# Side-chain edits in a minibinder against a putative phosphoglycerate mutase

The target is a putative phosphoglycerate mutase from Sphingomonadaceae.

Target sequence: MLMLSSSREPPLTCFHLIRHGMHGEYGRLLSGRAGMSPLTARGRVQAAGVAAWRGLHAIDAIHASPRRRTVETASIIAQALGLEVVIAPDLDEVDFGSWNGRSFPELEQDPRWRDWNRSRSTSATPGGETMGGAVARTVRHLETVARENTGATILCVTHCDIIRGTIAHYLGLSLDNLLRFEVDPGSISTILLGSAGGSVTRLNEVPA

Starting binder: SRRRYRDEYRRLIARIMRLMDAIDERDDDGNEDFDDILDEYFRLIGRADSPEAAIAILKELVERLIDLLNR

This is the structural model for those sequences.
Amino acid sequence: MLMLSSSREPPLTCFHLIRHGMHGEYGRLLSGRAGMSPLTARGRVQAAGVAAWRGLHAIDAIHASPRRRTVETASIIAQALGLEVVIAPDLDEVDFGSWNGRSFPELEQDPRWRDWNRSRSTSATPGGETMGGAVARTVRHLETVARENTGATILCVTHCDIIRGTIAHYLGLSLDNLLRFEVDPGSISTILLGSAGGSVTRLNEVPA
Amino acid sequence: SRRRYRDEYRRLIARIMRLMDAIDERDDDGNEDFDDILDEYFRLIGRADSPEAAIAILKELVERLIDLLNR
């Protein structure tokens, strides 16, 4: 026991990063900041599955990206847990600029889309955010919440690329390589965050 | 209590997910009612005015999915 005291960081703040459930544009469009489709029926069940997940203990708050798909996912979870949804703009989807709302066949014809997916650390979206910028605002949100709420457990309902970038940040993984793992609709990824940094303790767990 | 509500909610959602898996595995491709049933019941849950009402609606959804599985 004594040999472990220097590595302890109590109390840690726990963030469960939730990818919103499936919606009508899933797999067809890069919805981005333009997407307005509601969750599908199965997407709503995915949200309920998060609320029913056995790993949820004593949840203190639910923060959500402002997109319809994330607010709807968060609202289902919040109702089941007896909580309110707090809108957190820093959890918003990457602003893809002129790519927002484009179909994947259209994007595949744009060589800048290929560059984006291969080299996100240095590539720009056309008139939108960089990946580094989106990660910076998300990390700022988590670190601010952790400083103000030590020991809390917070659900953050957000987007695939936001979760990928945030996980990559805390793992020290280059943003060029964030496509090396998956983040599925309705999945849960967990970061424990303290004053000495963060650790990823769960990645892409889909509730049974 | 809230603990009993949470336990019942978890049980019902787990059952719903198992029923959905069983229905999906059937060798029949005409089951569009499946998504319509889910849409109907999740709209009702969203309008429930108490935890008890939400549980009752989930119980009805389980029964509807059992009936669908057995058709």

Every structure and binding outcome here comes from computation, not measurement.

## 1. F34L

Binder F34, in helix 2, rests against target R42. With leucine in its place, the design is predicted to bind more tightly, and it becomes the incumbent. L34 only grazes R42, so added contact does not explain the gain; the smaller side chain may simply be easier to accommodate.

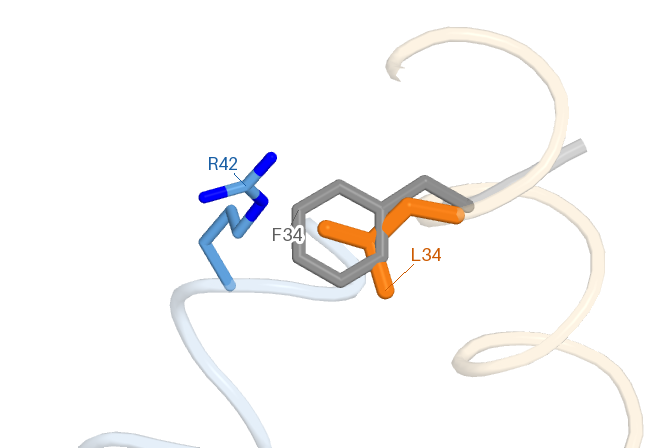
F34L beside target R42, with the old side chain in gray, the new one in orange and the target in blue. These views use one predicted model apiece and draw its polar contacts as dashes; the description keeps to bonds found in a majority of the models.

## 2. Y9Q/R10M/L38E/F42W

In binder helix 1, Y9 covers target A51, A52 and A80, while R10 touches target A52 and R54 and hydrogen-bonds to the L56 backbone. In helix 2, L38 meets target A41 and V45, and F42 meets target R44, V45 and A48. Computed binding goes down sharply. No reliable pose emerges. Putting glutamine and glutamate against nonpolar surface is a plausible cause, though the edits cannot be separated.

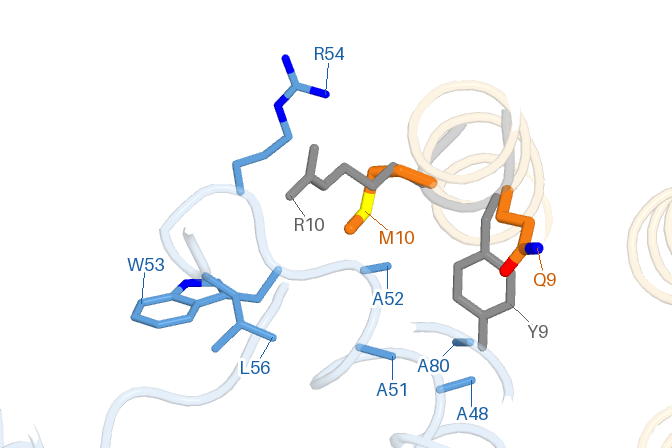
R10M and Y9Q, laid onto the earlier design's pose, near target A51, A52, R54, L56 and A80.

## 3. F42I

The ring of binder F42 lies across target R44, V45 and A48. The mutant is predicted to bind far worse. I42 merely brushes target A41, R44 and V45, and binder R6 and Y9 lose contacts too. A short, branched side chain probably cannot fill the space that the flat ring covers.

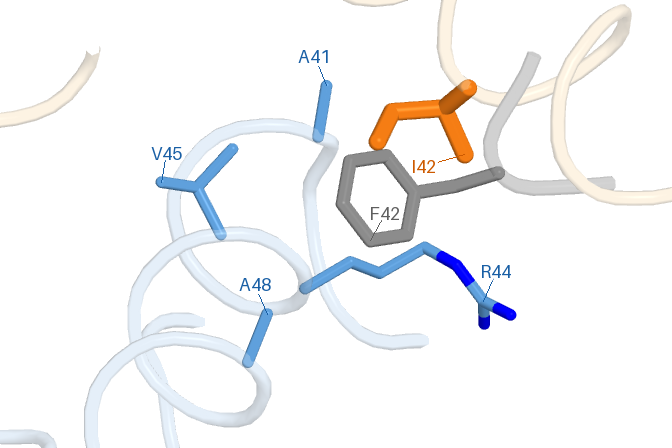
F42I with target A41, R44, V45 and A48.

## 4. R6F

Binder R6, in helix 1, leans on target L81. Predicted affinity is essentially unchanged, and arginine stays. F6 touches the same leucine, suggesting that a ring and the hydrocarbon stem of arginine serve about equally well.

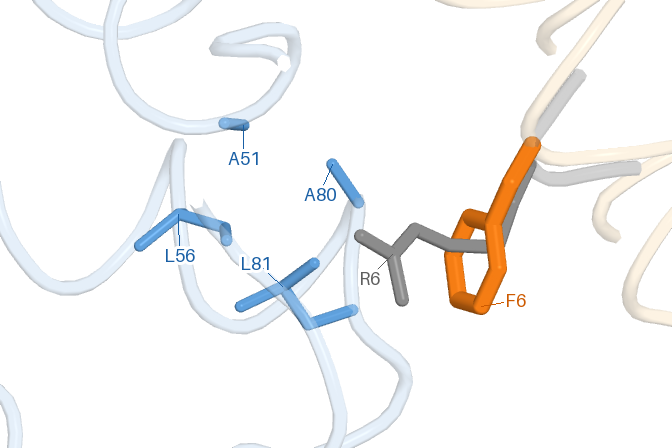
R6F with target A51, L56, A80 and L81.

## 5. F42Y

This edit adds a hydroxyl to the binder ring that contacts target R44, V45 and A48. The modelled interface deteriorates greatly. Y42 keeps only V45, while binder R6, Y9 and R10 lose contacts with target L81, A51 and L56, respectively. The hydroxyl may be hard to accommodate on this largely nonpolar patch.

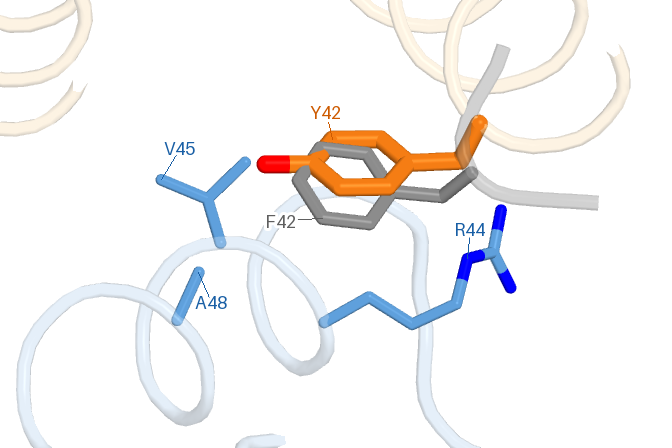
F42Y with target R44, V45 and A48.

## 6. R2F/A14E/R47A/A54I

Binder R2 hydrogen-bonds to the backbone of target L81; binder A14, R47 and A54 have no lasting target contact. Predicted affinity is higher, and all four edits pass into the incumbent.

F2 now packs against target L81, and I54, in helix 3, reaches target Q79. The binder's loop residue A48 gains a backbone hydrogen bond to Q79 as well. E14 just brushes target R54, and A47 makes no steady contact. Broader coverage of the target's Q79–L81 stretch is a likely benefit, but no single edit can be credited.

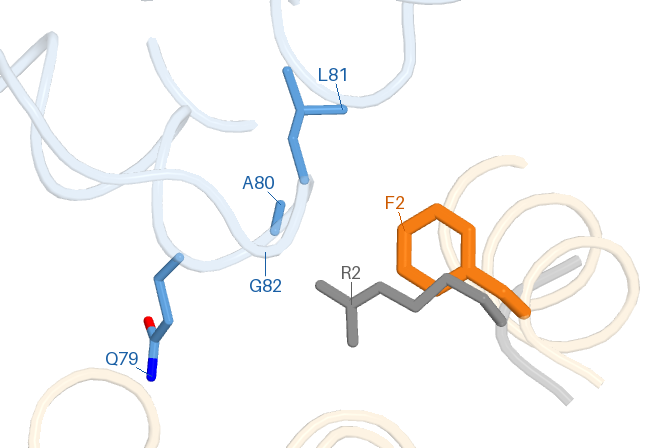
R2F with target Q79, A80, L81 and G82.

## 7. I13L/N31I/L34V/L38K

Binder I13 sits on target A48 and A52, and L38 on target A41 and V45. Binder N31 skims target R42, against which L34 packs in the incumbent. The mutant is predicted to bind much more weakly. Its placement on the target is uncertain. As in mutant 2, position 38 takes a charge, which may suit its nonpolar partners poorly, although the other edits could contribute.

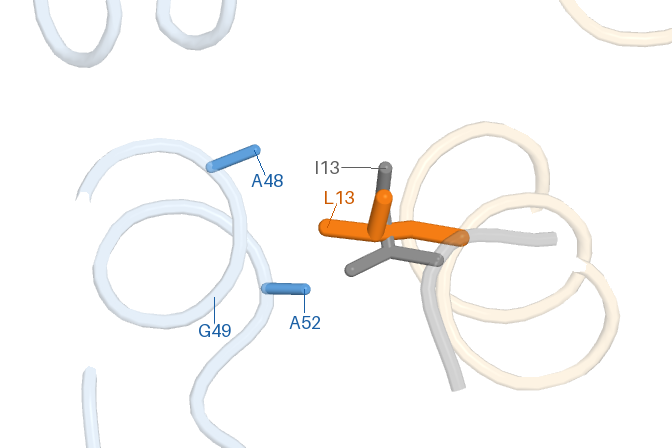
I13L with target A48, G49 and A52.

## 8. Y9Q/M17K/L34F/I45Y

Binder Y9 covers target A51, A52 and A80, M17 touches target A208, L34 touches target R42, and I45 makes a backbone hydrogen bond to target Q79. Computed binding goes down.

New contacts do form: K17 meets target V45 and hydrogen-bonds to the P207 backbone, Y45 spreads over target A48, I76 and Q79, and F34 shifts to target A41. However, Q9 hardly reaches the alanines, and binder F2 and Y5 let go of target L81 and A80. Loosening the start of helix 1 may outweigh the additions.

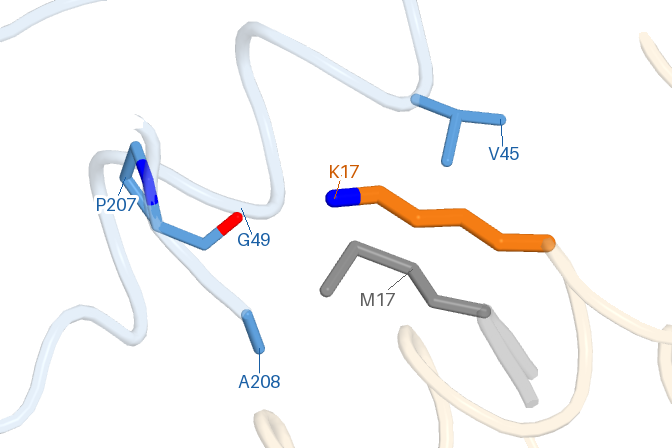
M17K with target V45, G49, P207 and A208.

## 9. D39N

Binder D39, in helix 2, rests against target A41. Predicted affinity holds steady, and the incumbent stands. The similarly shaped asparagine keeps that contact, so the negative charge appears dispensable here.

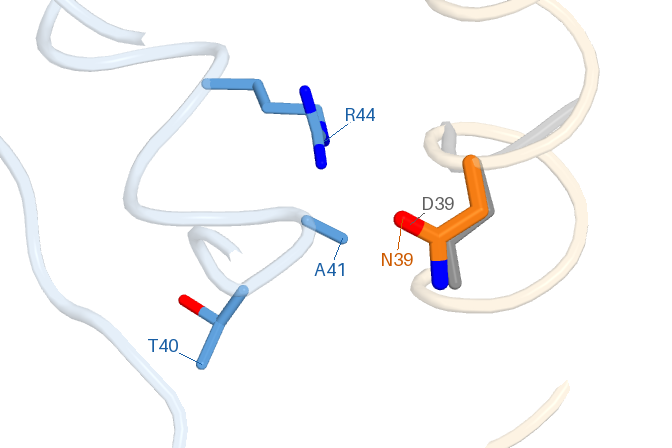
D39N with target T40, A41 and R44.

## 10. N31K

Binder N31 lies at the fringe of the interface, just skimming target R42. Computed binding stays about level, and the edit is not kept. K31 is equally peripheral, which may be why its positive charge is tolerated near an arginine. Binder D39 loses its contact with target A41 at no evident cost.

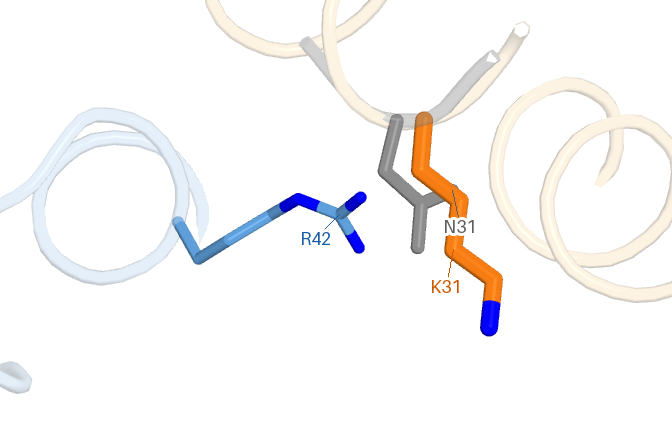
N31K beside target R42.

## 11. R6K/Y9W/D35S/L38M

Binder R6 touches target L81 and hydrogen-bonds to the A51 backbone, next to where Y9 covers target A51, A52 and A80. Binder D35 touches target A41 and forms a salt bridge with R42, while L38 meets target A41 and V45. Predicted affinity is much lower.

K6 turns toward target A52 and the backbone of W53 and L56. W9 loses target A51, M38 loses target V45, and S35 has no steady partner. Binder Y5 also leaves target A80. The missing salt bridge and the disturbed packing could both matter.

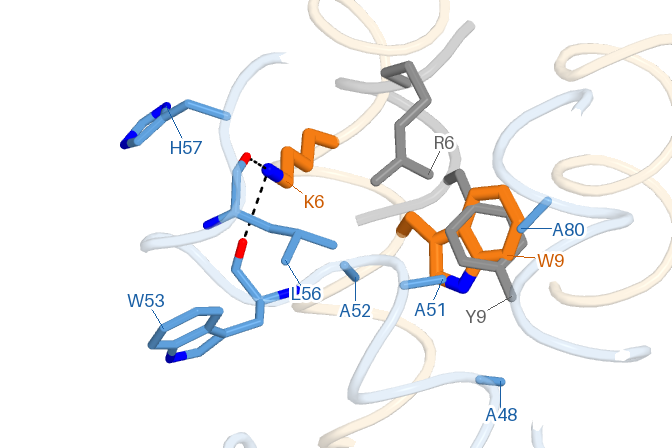
R6K and Y9W with target A48, A51, A52, W53, L56 and A80.

## 12. F2R/R6M/Y9F/F42I

Binder F2 and R6 both lean on target L81, and R6 also hydrogen-bonds to the target A51 backbone. Binder Y9 covers target A51, A52 and A80, and F42 spans target R44, V45 and A48. This combination is predicted to bind worse.

F9 retains the tyrosine's partners, but R2 and M6 make only glancing contact, and binder Y5 loses target A80. I42 settles on target A41 and R44, away from V45 and A48. Since F42I was unfavorable alone, it probably contributes here.

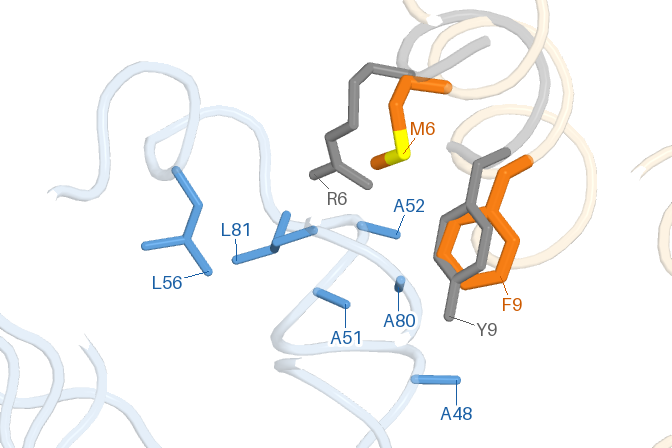
Y9F and R6M with target A48, A51, A52, L56, A80 and L81.

## 13. I45V

Binder I45, late in helix 2, makes a backbone hydrogen bond to target Q79. The modelled interface neither improves nor deteriorates appreciably, so isoleucine remains. Valine keeps the bond, as might be expected when a small side-chain trim leaves the main chain in place.

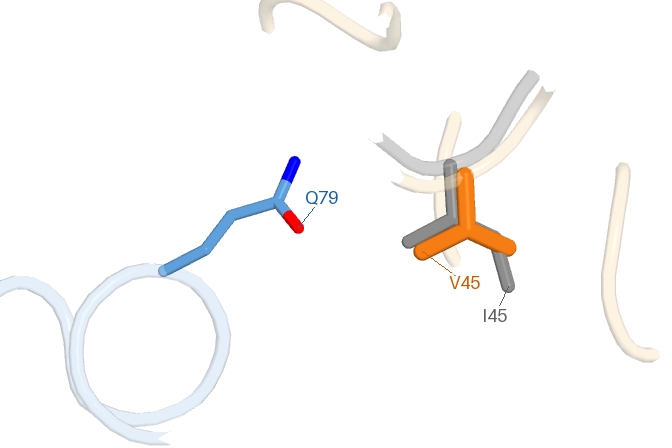
I45V beside target Q79.

## 14. Y5F/M17R/F42Y/I54M

Binder Y5 packs against target A80 and hydrogen-bonds to its backbone. Binder M17 touches target A208, F42 spans target R44, V45 and A48, and I54 meets target Q79. The mutant is predicted to bind more weakly.

F5, lacking the hydroxyl, loses the hydrogen bond and scarcely touches A80. R17 adds hydrogen bonds to the backbone of target P207 and A208, and M54 keeps Q79. Y42 retains the ring's partners this time, so lost contact cannot be a general account of tyrosine at this position. Either hydroxyl change might contribute to the decline.

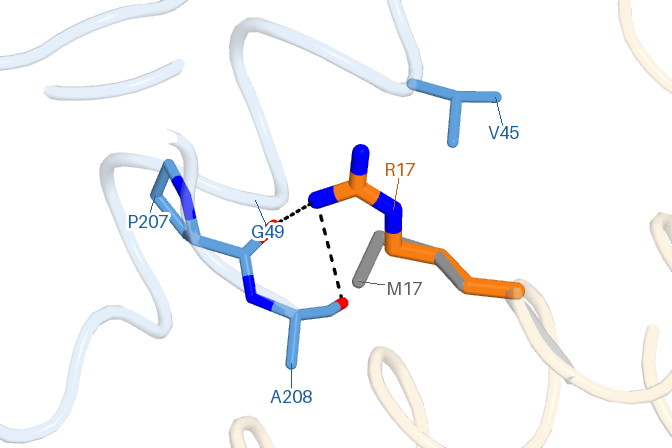
M17R with target V45, G49, P207 and A208.

## 15. Y9E/R10I/D24Y/I45D

Binder Y9 covers target A51, A52 and A80, and R10 lies against target A52 and the like-charged R54. Binder D24 forms a salt bridge with target R42, and I45 has its backbone bond to target Q79. The modelled interface deteriorates severely.

The binder shifts. E9 finds no steady partner, D45 only grazes Q79, and Y24 touches R42 but cannot pair with its charge. I10 keeps only R54. Losing both the ring on the alanines and a salt bridge probably outweighs any relief of repulsion at position 10.

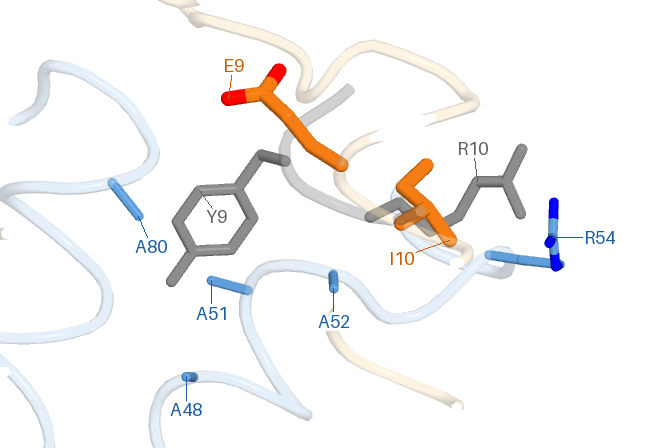
R10I and Y9E with target A48, A51, A52, R54 and A80.

## 16. Y5F/R6A/R10L/E14D

All four edits fall in binder helix 1. Y5 and R6 hydrogen-bond to the backbone of target A80 and A51, respectively, and R6 also touches target L81. Binder R10 meets target A52 and R54, and E14 brushes R54. Computed binding goes down steeply.

Both hydrogen bonds disappear, with A6 out of steady contact altogether. L10 keeps only A52, and D14 skims target A208. Binder L38, D39 and I54 also lose contacts, suggesting that this stretch of helix 1 helps seat the whole binder.

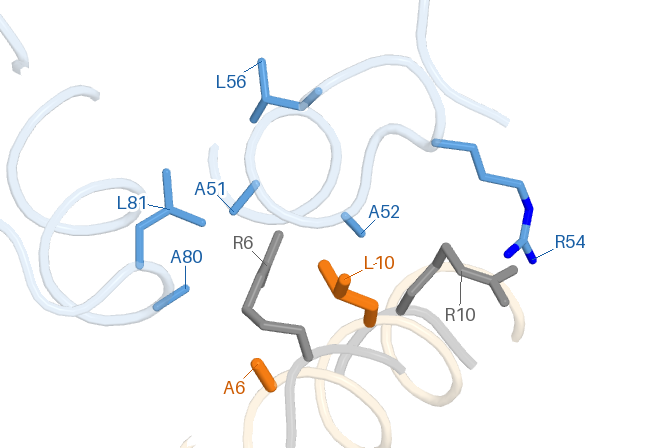
R10L and R6A with target A51, A52, R54, L56, A80 and L81.

## 17. F42I

The edit of mutant 3 returns, now in the incumbent from mutant 6, where binder F42 still spans target R44, V45 and A48. Predicted affinity is lower, though the drop is smaller than before. I42 contacts target A41 and R44 but misses V45 and A48, and binder M20 and D39 lose target R42 and A41. In both backgrounds, isoleucine seems to lack the ring's reach.

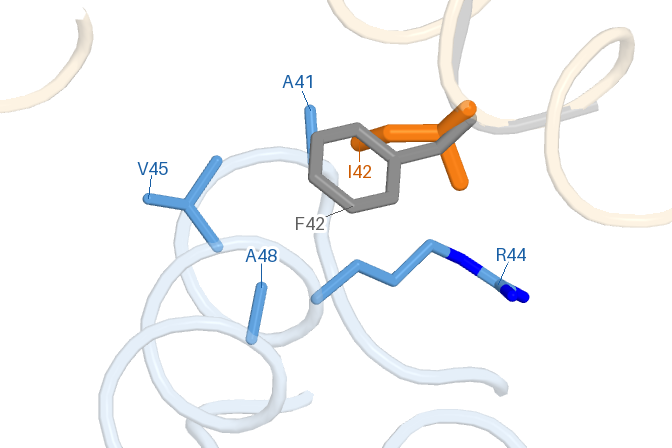
F42I in the later incumbent, with target A41, R44, V45 and A48.

## The best design and what the target favors

The best design is mutant 6, which carries R2F/A14E/F34L/R47A/A54I. It is predicted to bind far more tightly than the starting binder, and its interface is modelled with confidence.

Final binder: SFRRYRDEYRRLIERIMRLMDAIDERDDDGNEDLDDILDEYFRLIGAADSPEAIIAILKELVERLIDLLNR

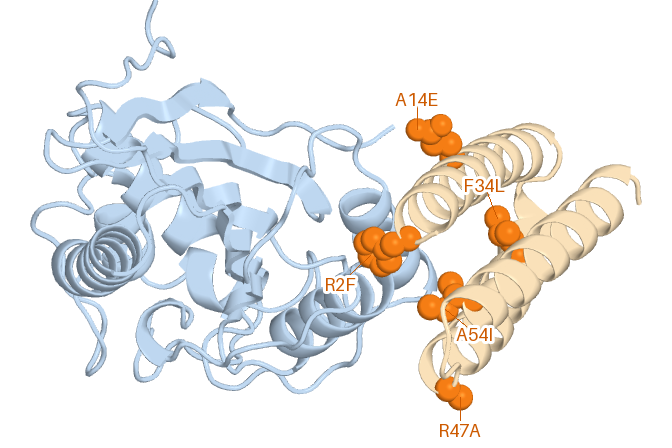
The final complex, with the target in pale blue, the binder in pale orange and side chains that differ from the start as orange spheres.

The predictions favor nonpolar cover for the small side chains of target A41, V45, A48, A51, A52 and A80. Binder Y9, I13, M20, L38 and F42 supply much of it. The evidence is clearest for phenylalanine at position 42, where isoleucine and tyrosine each lower predicted affinity on their own. Polar replacements at 9 and charged ones at 38 also look best avoided, although they appear only alongside other edits.

Around target Q79–L81, the favored design combines hydrophobic packing from binder F2 and I54 with hydrogen bonds involving Y5, I45 and the binder's A48. Mutants that lose the bond from Y5 to target A80 all have lower predicted affinity. A large residue seems suitable at binder position 6, whether arginine or phenylalanine.

At target R42, the favored design keeps the salt bridges from binder D24 and D35, neither tested alone, and leucine is preferred to phenylalanine at binder position 34. The binder tolerates N31K, D39N and I45V without predicted gain. Extra hydrogen bonds from position 17 to the target's C terminus do not rescue the mutants that make them, so the predictions favor preserving the central packing before extending the edges.